Substitutions in a minibinder against a Photobacterium DUF3293 protein

A phenylalanine projecting from a helix was the landmark of this site on the target, a DUF3293 domain-containing protein from Photobacterium. The site also took in a neighbouring strand and nearby loops, and the binder was a helical protein of 94 residues. All structures and outcomes described here were predicted by computer, and none was checked by experiment.

Target sequence: MAESSRQTVSHAMSSGESDSQALYRLWQNYQQIIFRADQALPFTTFAILTAFNPESIVLSCKENHQRQASLEAALFKLGYSFQPLDCSAPDGSWHEPSLAVAIDMVSARKIAARWHQNALYWVTQQQLTLVPVLLEKQGLTPTVLGAWQTYLHIEGSA

Starting binder sequence: MDRFYRAFDRSMDRFDMVVDHEEAADEFDDRFERFVRRVEEADDREELVEELYEEIVEVIAELVPEDDRERAVGIFFSLRNQLLTQVREMEENQ

A model of the two together, with the target as the first chain:
Amino acid sequence: MAESSRQTVSHAMSSGESDSQALYRLWQNYQQIIFRADQALPFTTFAILTAFNPESIVLSCKENHQRQASLEAALFKLGYSFQPLDCSAPDGSWHEPSLAVAIDMVSARKIAARWHQNALYWVTQQQLTLVPVLLEKQGLTPTVLGAWQTYLHIEGSA
Amino acid sequence: MDRFYRAFDRSMDRFDMVVDHEEAADEFDDRFERFVRRVEEADDREELVEELYEEIVEVIAELVPEDDRERAVGIFFSLRNQLLTQVREMEENQ
Repeated sequence: MAESSRQTVSHAMSSGESDSQALYRLWQNYQQIIFRADQALPFTTFAILTAFNPESIVLSCKENHQRQASLEAALFKLGYSFQPLDCSAPDGSWHEPSLAVAIDMVSARKIAARWHQNALYWVTQQQLTLVPVLLEKQGLTPTVLGAWQTYLHIEGSA
Repeated sequence: MDRFYRAFDRSMDRFDMVVDHEEAADEFDDRFERFVRRVEEADDREELVEELYEEIVEVIAELVPEDDRERAVGIFFSLRNQLLTQVREMEENQ
């Protein structure tokens, strides 16, 4: 299983780094991101959510996939349209399955919080924003990352 | 074509990891192969995707243990959404 940017806080904490330093580094790591998909996404306003590694606590591959399948089931039952994509480090050192979900910001934050996620990515008007969820209580605020198209890599002949 | 197989193979890998039910997986393979044989020449490709999804849900209801059914449906609903996008792109490129 590829290591996610959320796992970086866990490793930093084990090295004796201060809580504030670890938080800052985690937020910086979440900004170093690429999204990979096999096909164009059919949404113009959407959130990118995952159930993997809640609160950046690494779980087994099986547990993470069970959580992801449960998130998909929940989104289906709530009536949201969604499509999978991968989040990864720009250097390819880790990747994490995620879902692009056509949803409003308020509902996205509630779902992300229910699944114990530190943050989510938000796209509207072709702008990508990193939005704190659980980390909001630690003082973090949304950070604009830039033009969505520069972060999305479509694989294959497209 | 290649993207159909990639999406299906990823969904099957996830199903095997989460549920691990060999008879259901064999049934999914059979239905998916039938879909692939028909999709390029179909009059209504989106209807074929919905047909495949409905057949998969029927297999889940028949063979997959009750405790695993919701997760299985979620996995294959994700496949349905990917296949819908792929067939729409085929029509745009005609």

The starting design met the target with its first and fourth helices. Both touched the target helix running from Cys61 to Lys77, which carried that phenylalanine, Phe76. The first also reached the target loop at Asp38, and the fourth continued along the target strand at Phe82.

The first mutant was D16N/R71D. Binder Asp16, in the first helix, had no steady contact with the target, while Arg71, in the fourth, lay against target Gln66, Ala69 and Ser70. Predicted binding was far weaker than for the starting design, and the binder could not be placed with confidence. Losing the long arginine side chain seemed the likelier cause, but this pair could not separate the two effects.

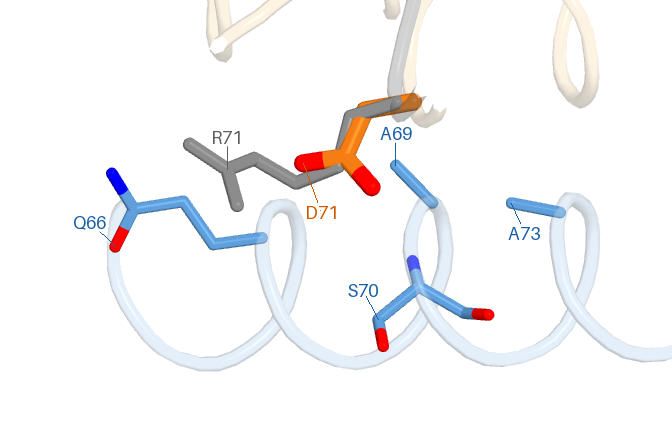
R71D near target Gln66, Ala69, Ser70 and Ala73, with the old side chain in gray, the new one in orange and target residues in blue. Dashes in these pictures mark polar contacts in a single prediction; the description keeps to bonds found in a majority of the models.

D43E lengthened an aspartate in a binder loop that had no lasting contact with the target. The prediction was essentially unchanged, and the substitution was not kept. Glutamate found no partner either, as might be expected of a conservative change away from the interface.

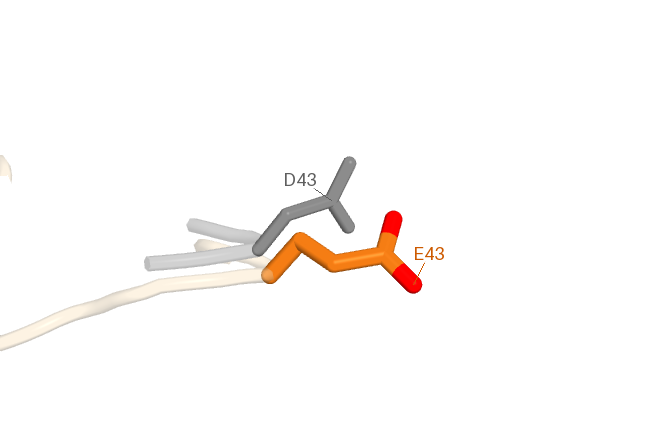
D43E, with no target residue near enough to be drawn.

N81A changed an asparagine in the binder's fourth helix that hydrogen-bonded to the backbone of target Phe82. This mutant came out far behind the starting design, with no reliable binding mode. An asparagine amide can pair with exposed backbone groups on a strand, and the inability of alanine to do so probably accounted for the loss.

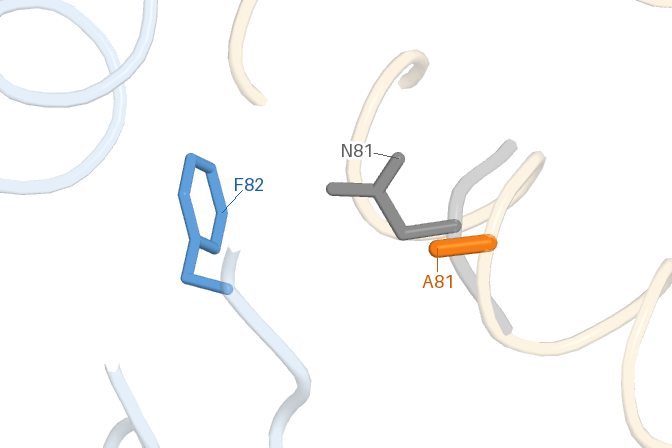
N81A beside target Phe82.

In the binder's first helix, R10Q replaced an arginine that formed a salt bridge with target Asp38. Predicted binding weakened sharply, and the placement of the binder became uncertain. Glutamine can donate hydrogen bonds but is shorter and neutral, which suggested that the aspartate called for charge, reach or both.

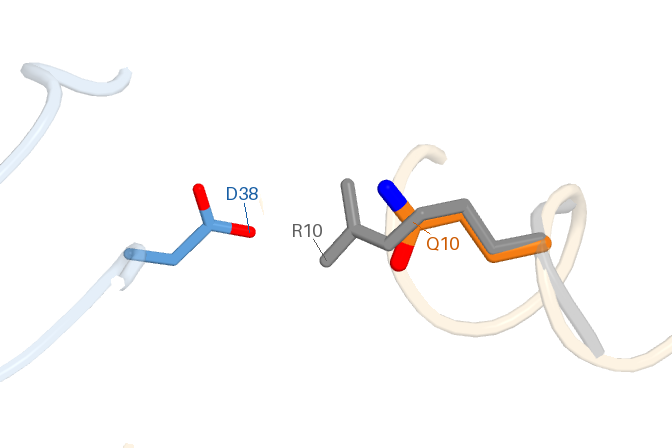
R10Q beside target Asp38.

One turn along, R14K exchanged a binder arginine that rested on target His65 and formed a salt bridge with Glu72. The mutant fell far behind in the prediction, and no convincing complex emerged. Since lysine kept the positive charge, the longer reach or flat guanidinium group of arginine may have mattered. That group can lie against a ring while hydrogen-bonding to a carboxylate.

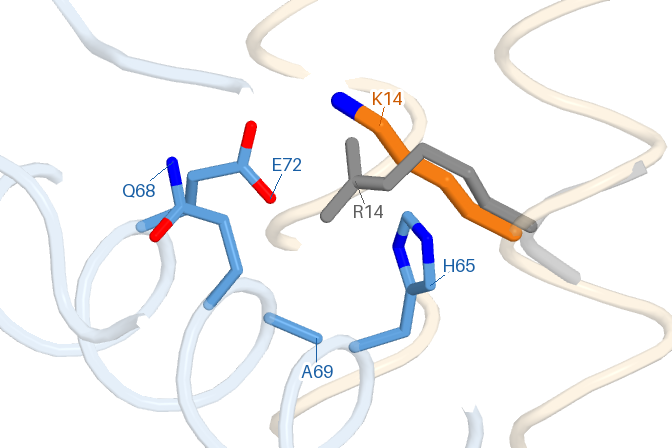
R14K laid onto the earlier design's pose, with target His65, Gln68, Ala69 and Glu72.

N81G removed the binder side chain that hydrogen-bonded to the backbone of target Phe82. Predicted binding was much weaker than for the starting design, and the binder had no well-defined position. Glycine can loosen a helix, but helix-friendly alanine had also fared badly, so the missing amide was the simpler explanation for both.

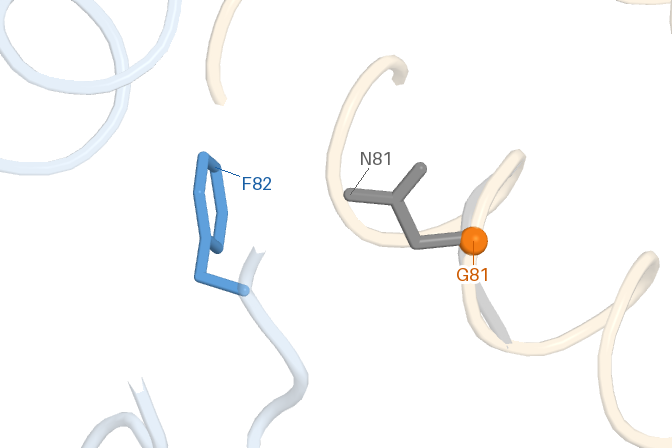
N81G laid onto the earlier design's pose, next to target Phe82.

R14L/G74L put leucine in both contacting helices. Binder Arg14 had engaged target His65 and Glu72, whereas Gly74 only grazed target Glu72, Ala73 and Phe82. The pair came out far behind and gave no dependable model of the complex. Leucine at 14 could not form the salt bridge, and leucine at 74 may have crowded a close approach between helices, although G74L was never tried alone.

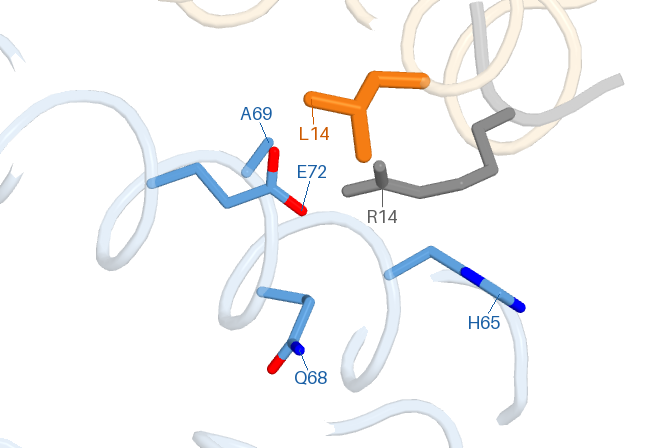
R14L among target His65, Gln68, Ala69 and Glu72.

R10L/V18I altered binder Arg10, the partner of target Asp38, together with binder Val18, which sat against target His65 and Gln66. Binding was predicted to be far weaker, with no trustworthy arrangement of the two proteins. Given the result for R10Q, loss of the salt bridge could have been enough, and the effect of the slightly larger isoleucine remained unknown.

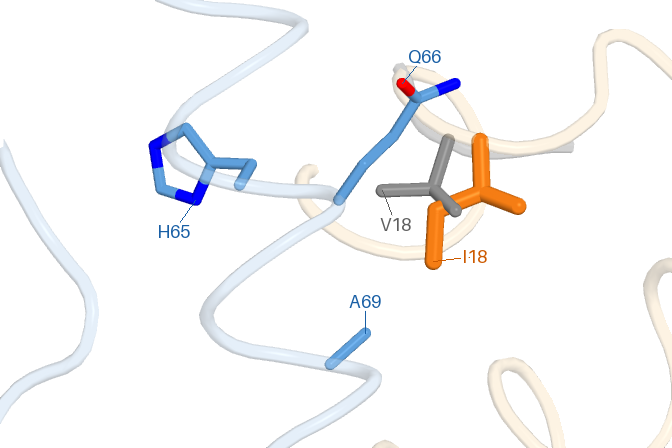
V18I laid onto the earlier design's pose, with target His65, Gln66 and Ala69.

F77P replaced a phenylalanine in the binder's fourth helix that nestled against target Phe76 and Phe82. The prediction put it far behind the starting design and left the binder's position unresolved. Proline removed the aromatic ring and, lacking a backbone amide hydrogen, probably disturbed the helix as well.

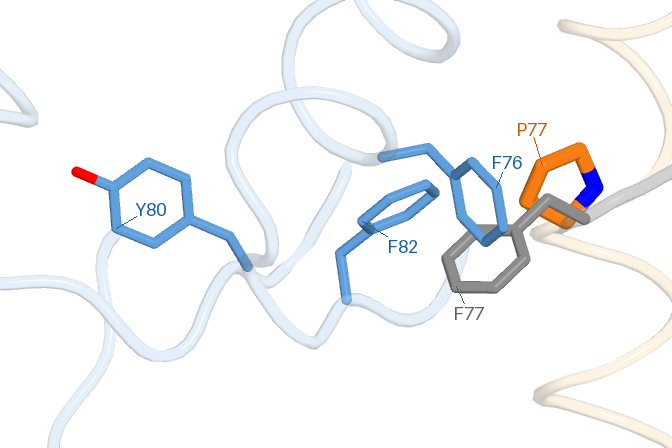
F77P near target Phe76, Tyr80 and Phe82.

F77Y added a hydroxyl to the same binder ring, the one touching target Phe76 and Phe82. Predicted binding was far stronger, and this mutant became the best design so far. Tyrosine lay against the same target phenylalanines, so its contacts did not explain the size of the gain. Keeping the ring presumably preserved the packing, and the hydroxyl may have suited a partly exposed position. All later mutants carried Tyr77.

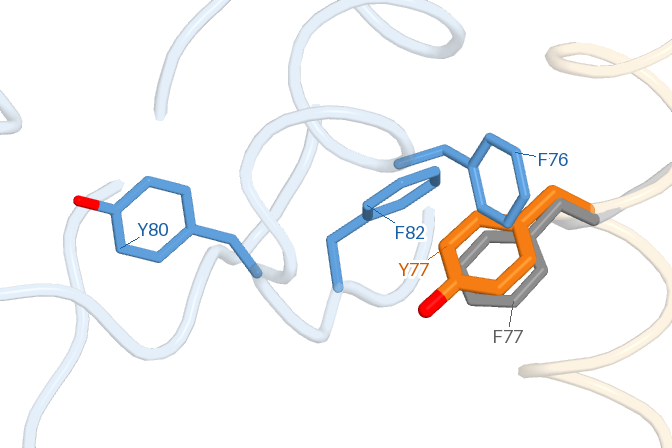
F77Y near target Phe76, Tyr80 and Phe82.

Next door, S78D changed a binder serine that hydrogen-bonded to target Glu72 and touched Phe82. It came out far behind the F77Y design, and the binder could no longer be docked with confidence. Aspartate would have put a negative charge beside the glutamate in place of a hydrogen-bond donor, making repulsion a likely cause.

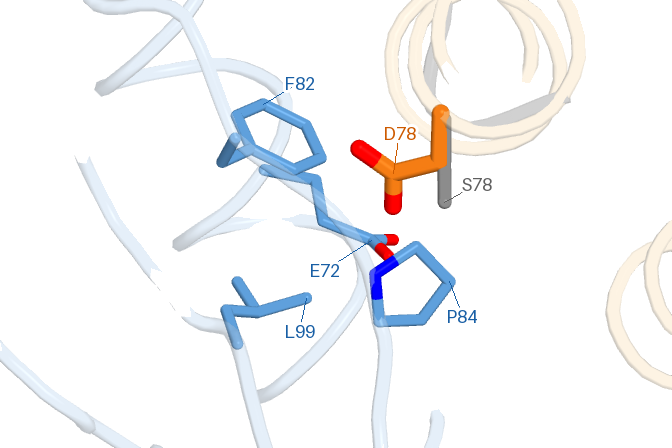
S78D laid onto the earlier design's pose, with target Glu72, Phe82, Pro84 and Leu99.

R14D/E89Q reversed the charge of binder Arg14, which contacted target His65 and Glu72, and neutralized binder Glu89, which brushed target Gln39 and Ala40 from late in the fourth helix. Predicted binding was much weaker, and no clear binding mode remained. Aspartate would have faced the like charge of Glu72. The share of E89Q was not isolated, but every mutant lacking Arg14 had fallen far behind, consistent with a need for arginine itself.

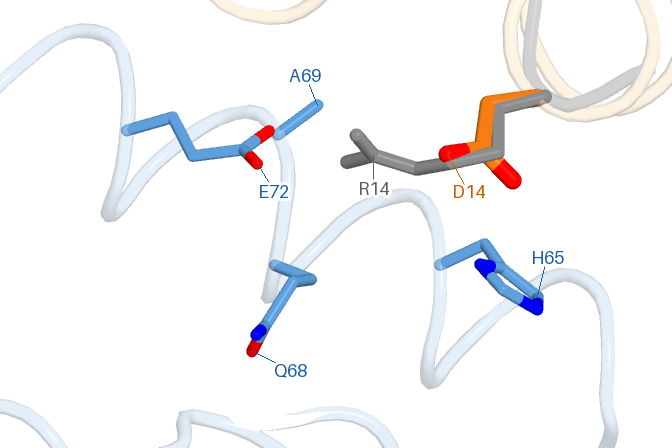
R14D laid onto the earlier design's pose, with target His65, Gln68, Ala69 and Glu72.

R71D was then made as a single substitution in the best design so far, where binder Arg71 leaned on target Gln66 and Ala69. The mutant trailed by a wide margin in the prediction and could not be reliably positioned. R71D was therefore damaging without D16N, at least in this background. Arg71 had shown no salt bridge, so the cause may have been lost packing or the added negative charge near the target helix.

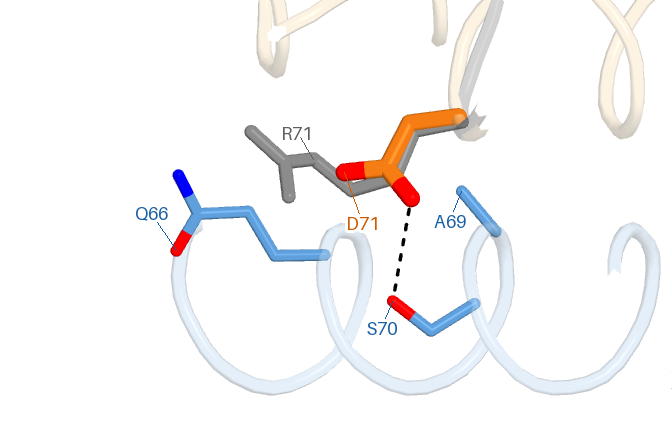
R71D beside target Gln66, Ala69 and Ser70.

Y53I/E89I changed two binder residues at the margins of the interface. Tyr53, in the third helix, made only glancing contact with target Phe76, as did Glu89 with target Gln39 and Ala40. The pair came out ahead of the F77Y design, and both substitutions were carried forward. Ile53 had no steady target contact and Ile89 only skimmed Gln39. Elsewhere, binder Arg3 gained a hydrogen bond to the backbone of target Asp38 and a contact with Ala158, and binder Arg71 again touched target Ser70. The benefit may thus have come from a small resettling of the binder, and neither substitution could be credited alone.

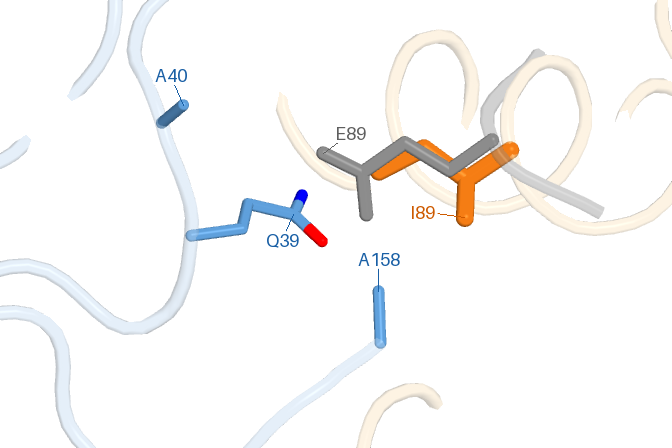
E89I near target Gln39, Ala40 and Ala158.

T85N replaced a threonine in the binder's fourth helix that lay against target Gln39 and hydrogen-bonded to Gln83. Predicted binding was stronger, making this the best design so far. Asn85 hydrogen-bonded to the backbone of target Ala40 and fitted against Pro42 and Gln83, while binder Arg3 traded its contact with target Ala158 for one with Gln39. The amide extends farther than a threonine hydroxyl, which plausibly let it reach the backbone of the loop.

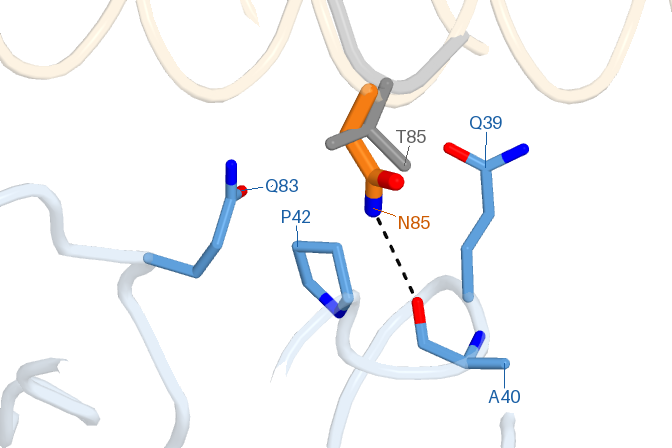
T85N among target Gln39, Ala40, Pro42 and Gln83.

Toward the other end of that helix, E70L changed a binder glutamate that touched target Ala73 and Lys77 and formed a salt bridge with the lysine. The mutant came out behind the design carrying T85N. Leucine kept the contact with Ala73 but lost Lys77, suggesting that hydrophobic packing did not make up for the charge pair.

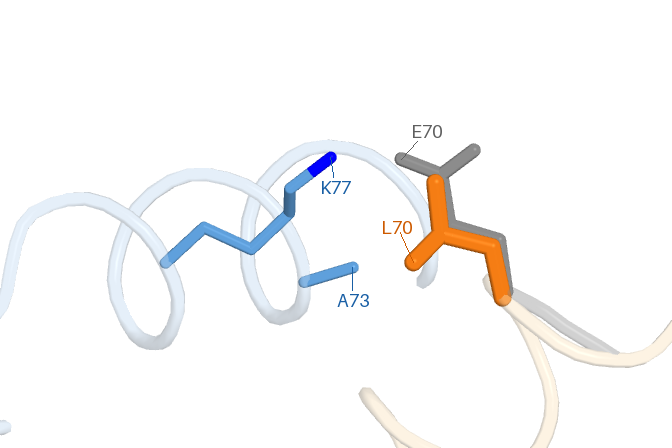
E70L beside target Ala73 and Lys77.

R6A shortened binder Arg6, in the first helix. This arginine had formed a salt bridge with target Asp38 in the starting design, but by now only lightly touched Asp38 and Gly156. Predicted binding stayed about level, and the substitution was not adopted. Alanine made no steady contact, and the arginine was probably dispensable because binder Arg3 and Arg10 already engaged Asp38.

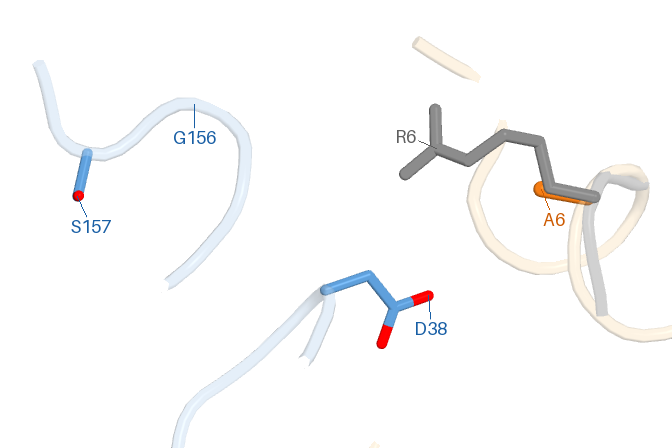
R6A near target Asp38, Gly156 and Ser157.

The best design overall was Y53I/F77Y/T85N/E89I. Its predicted binding was far stronger than that of the starting design, and its interface was modelled with confidence.

Final binder sequence: MDRFYRAFDRSMDRFDMVVDHEEAADEFDDRFERFVRRVEEADDREELVEELIEEIVEVIAELVPEDDRERAVGIFYSLRNQLLNQVRIMEENQ

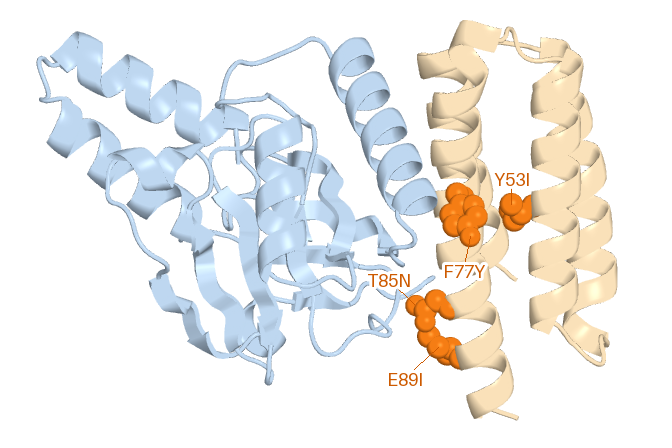
The whole final complex, with the target in pale blue, the binder in pale orange and side chains that differ from the start as orange spheres.

Taken together, the predictions favored a binder that matched the target's charges: binder Arg10 against target Asp38, Arg14 against target Glu72 and, less critically, Glu70 against target Lys77. Along the fourth helix they favored a long side chain such as Arg71 over target Gln66 and Ala69, an aromatic ring at 77 against target Phe76, with tyrosine preferred to phenylalanine, and a small hydrogen-bond donor, Ser78, beside target Glu72. Asparagines at binder positions 81 and 85 suited the target backbone at Phe82 and Ala40. Isoleucines at 53 and 89 helped as a pair, while binder Met17, Val18, Val73 and Ile75 supplied packing on the target helix whose value was not tested individually.

The changes to avoid, according to the same predictions, were aspartate at binder position 71 or 78, proline at 77, removal of the amide at 81, loss of the charge at 10 or 70, and replacement of Arg14, even by lysine.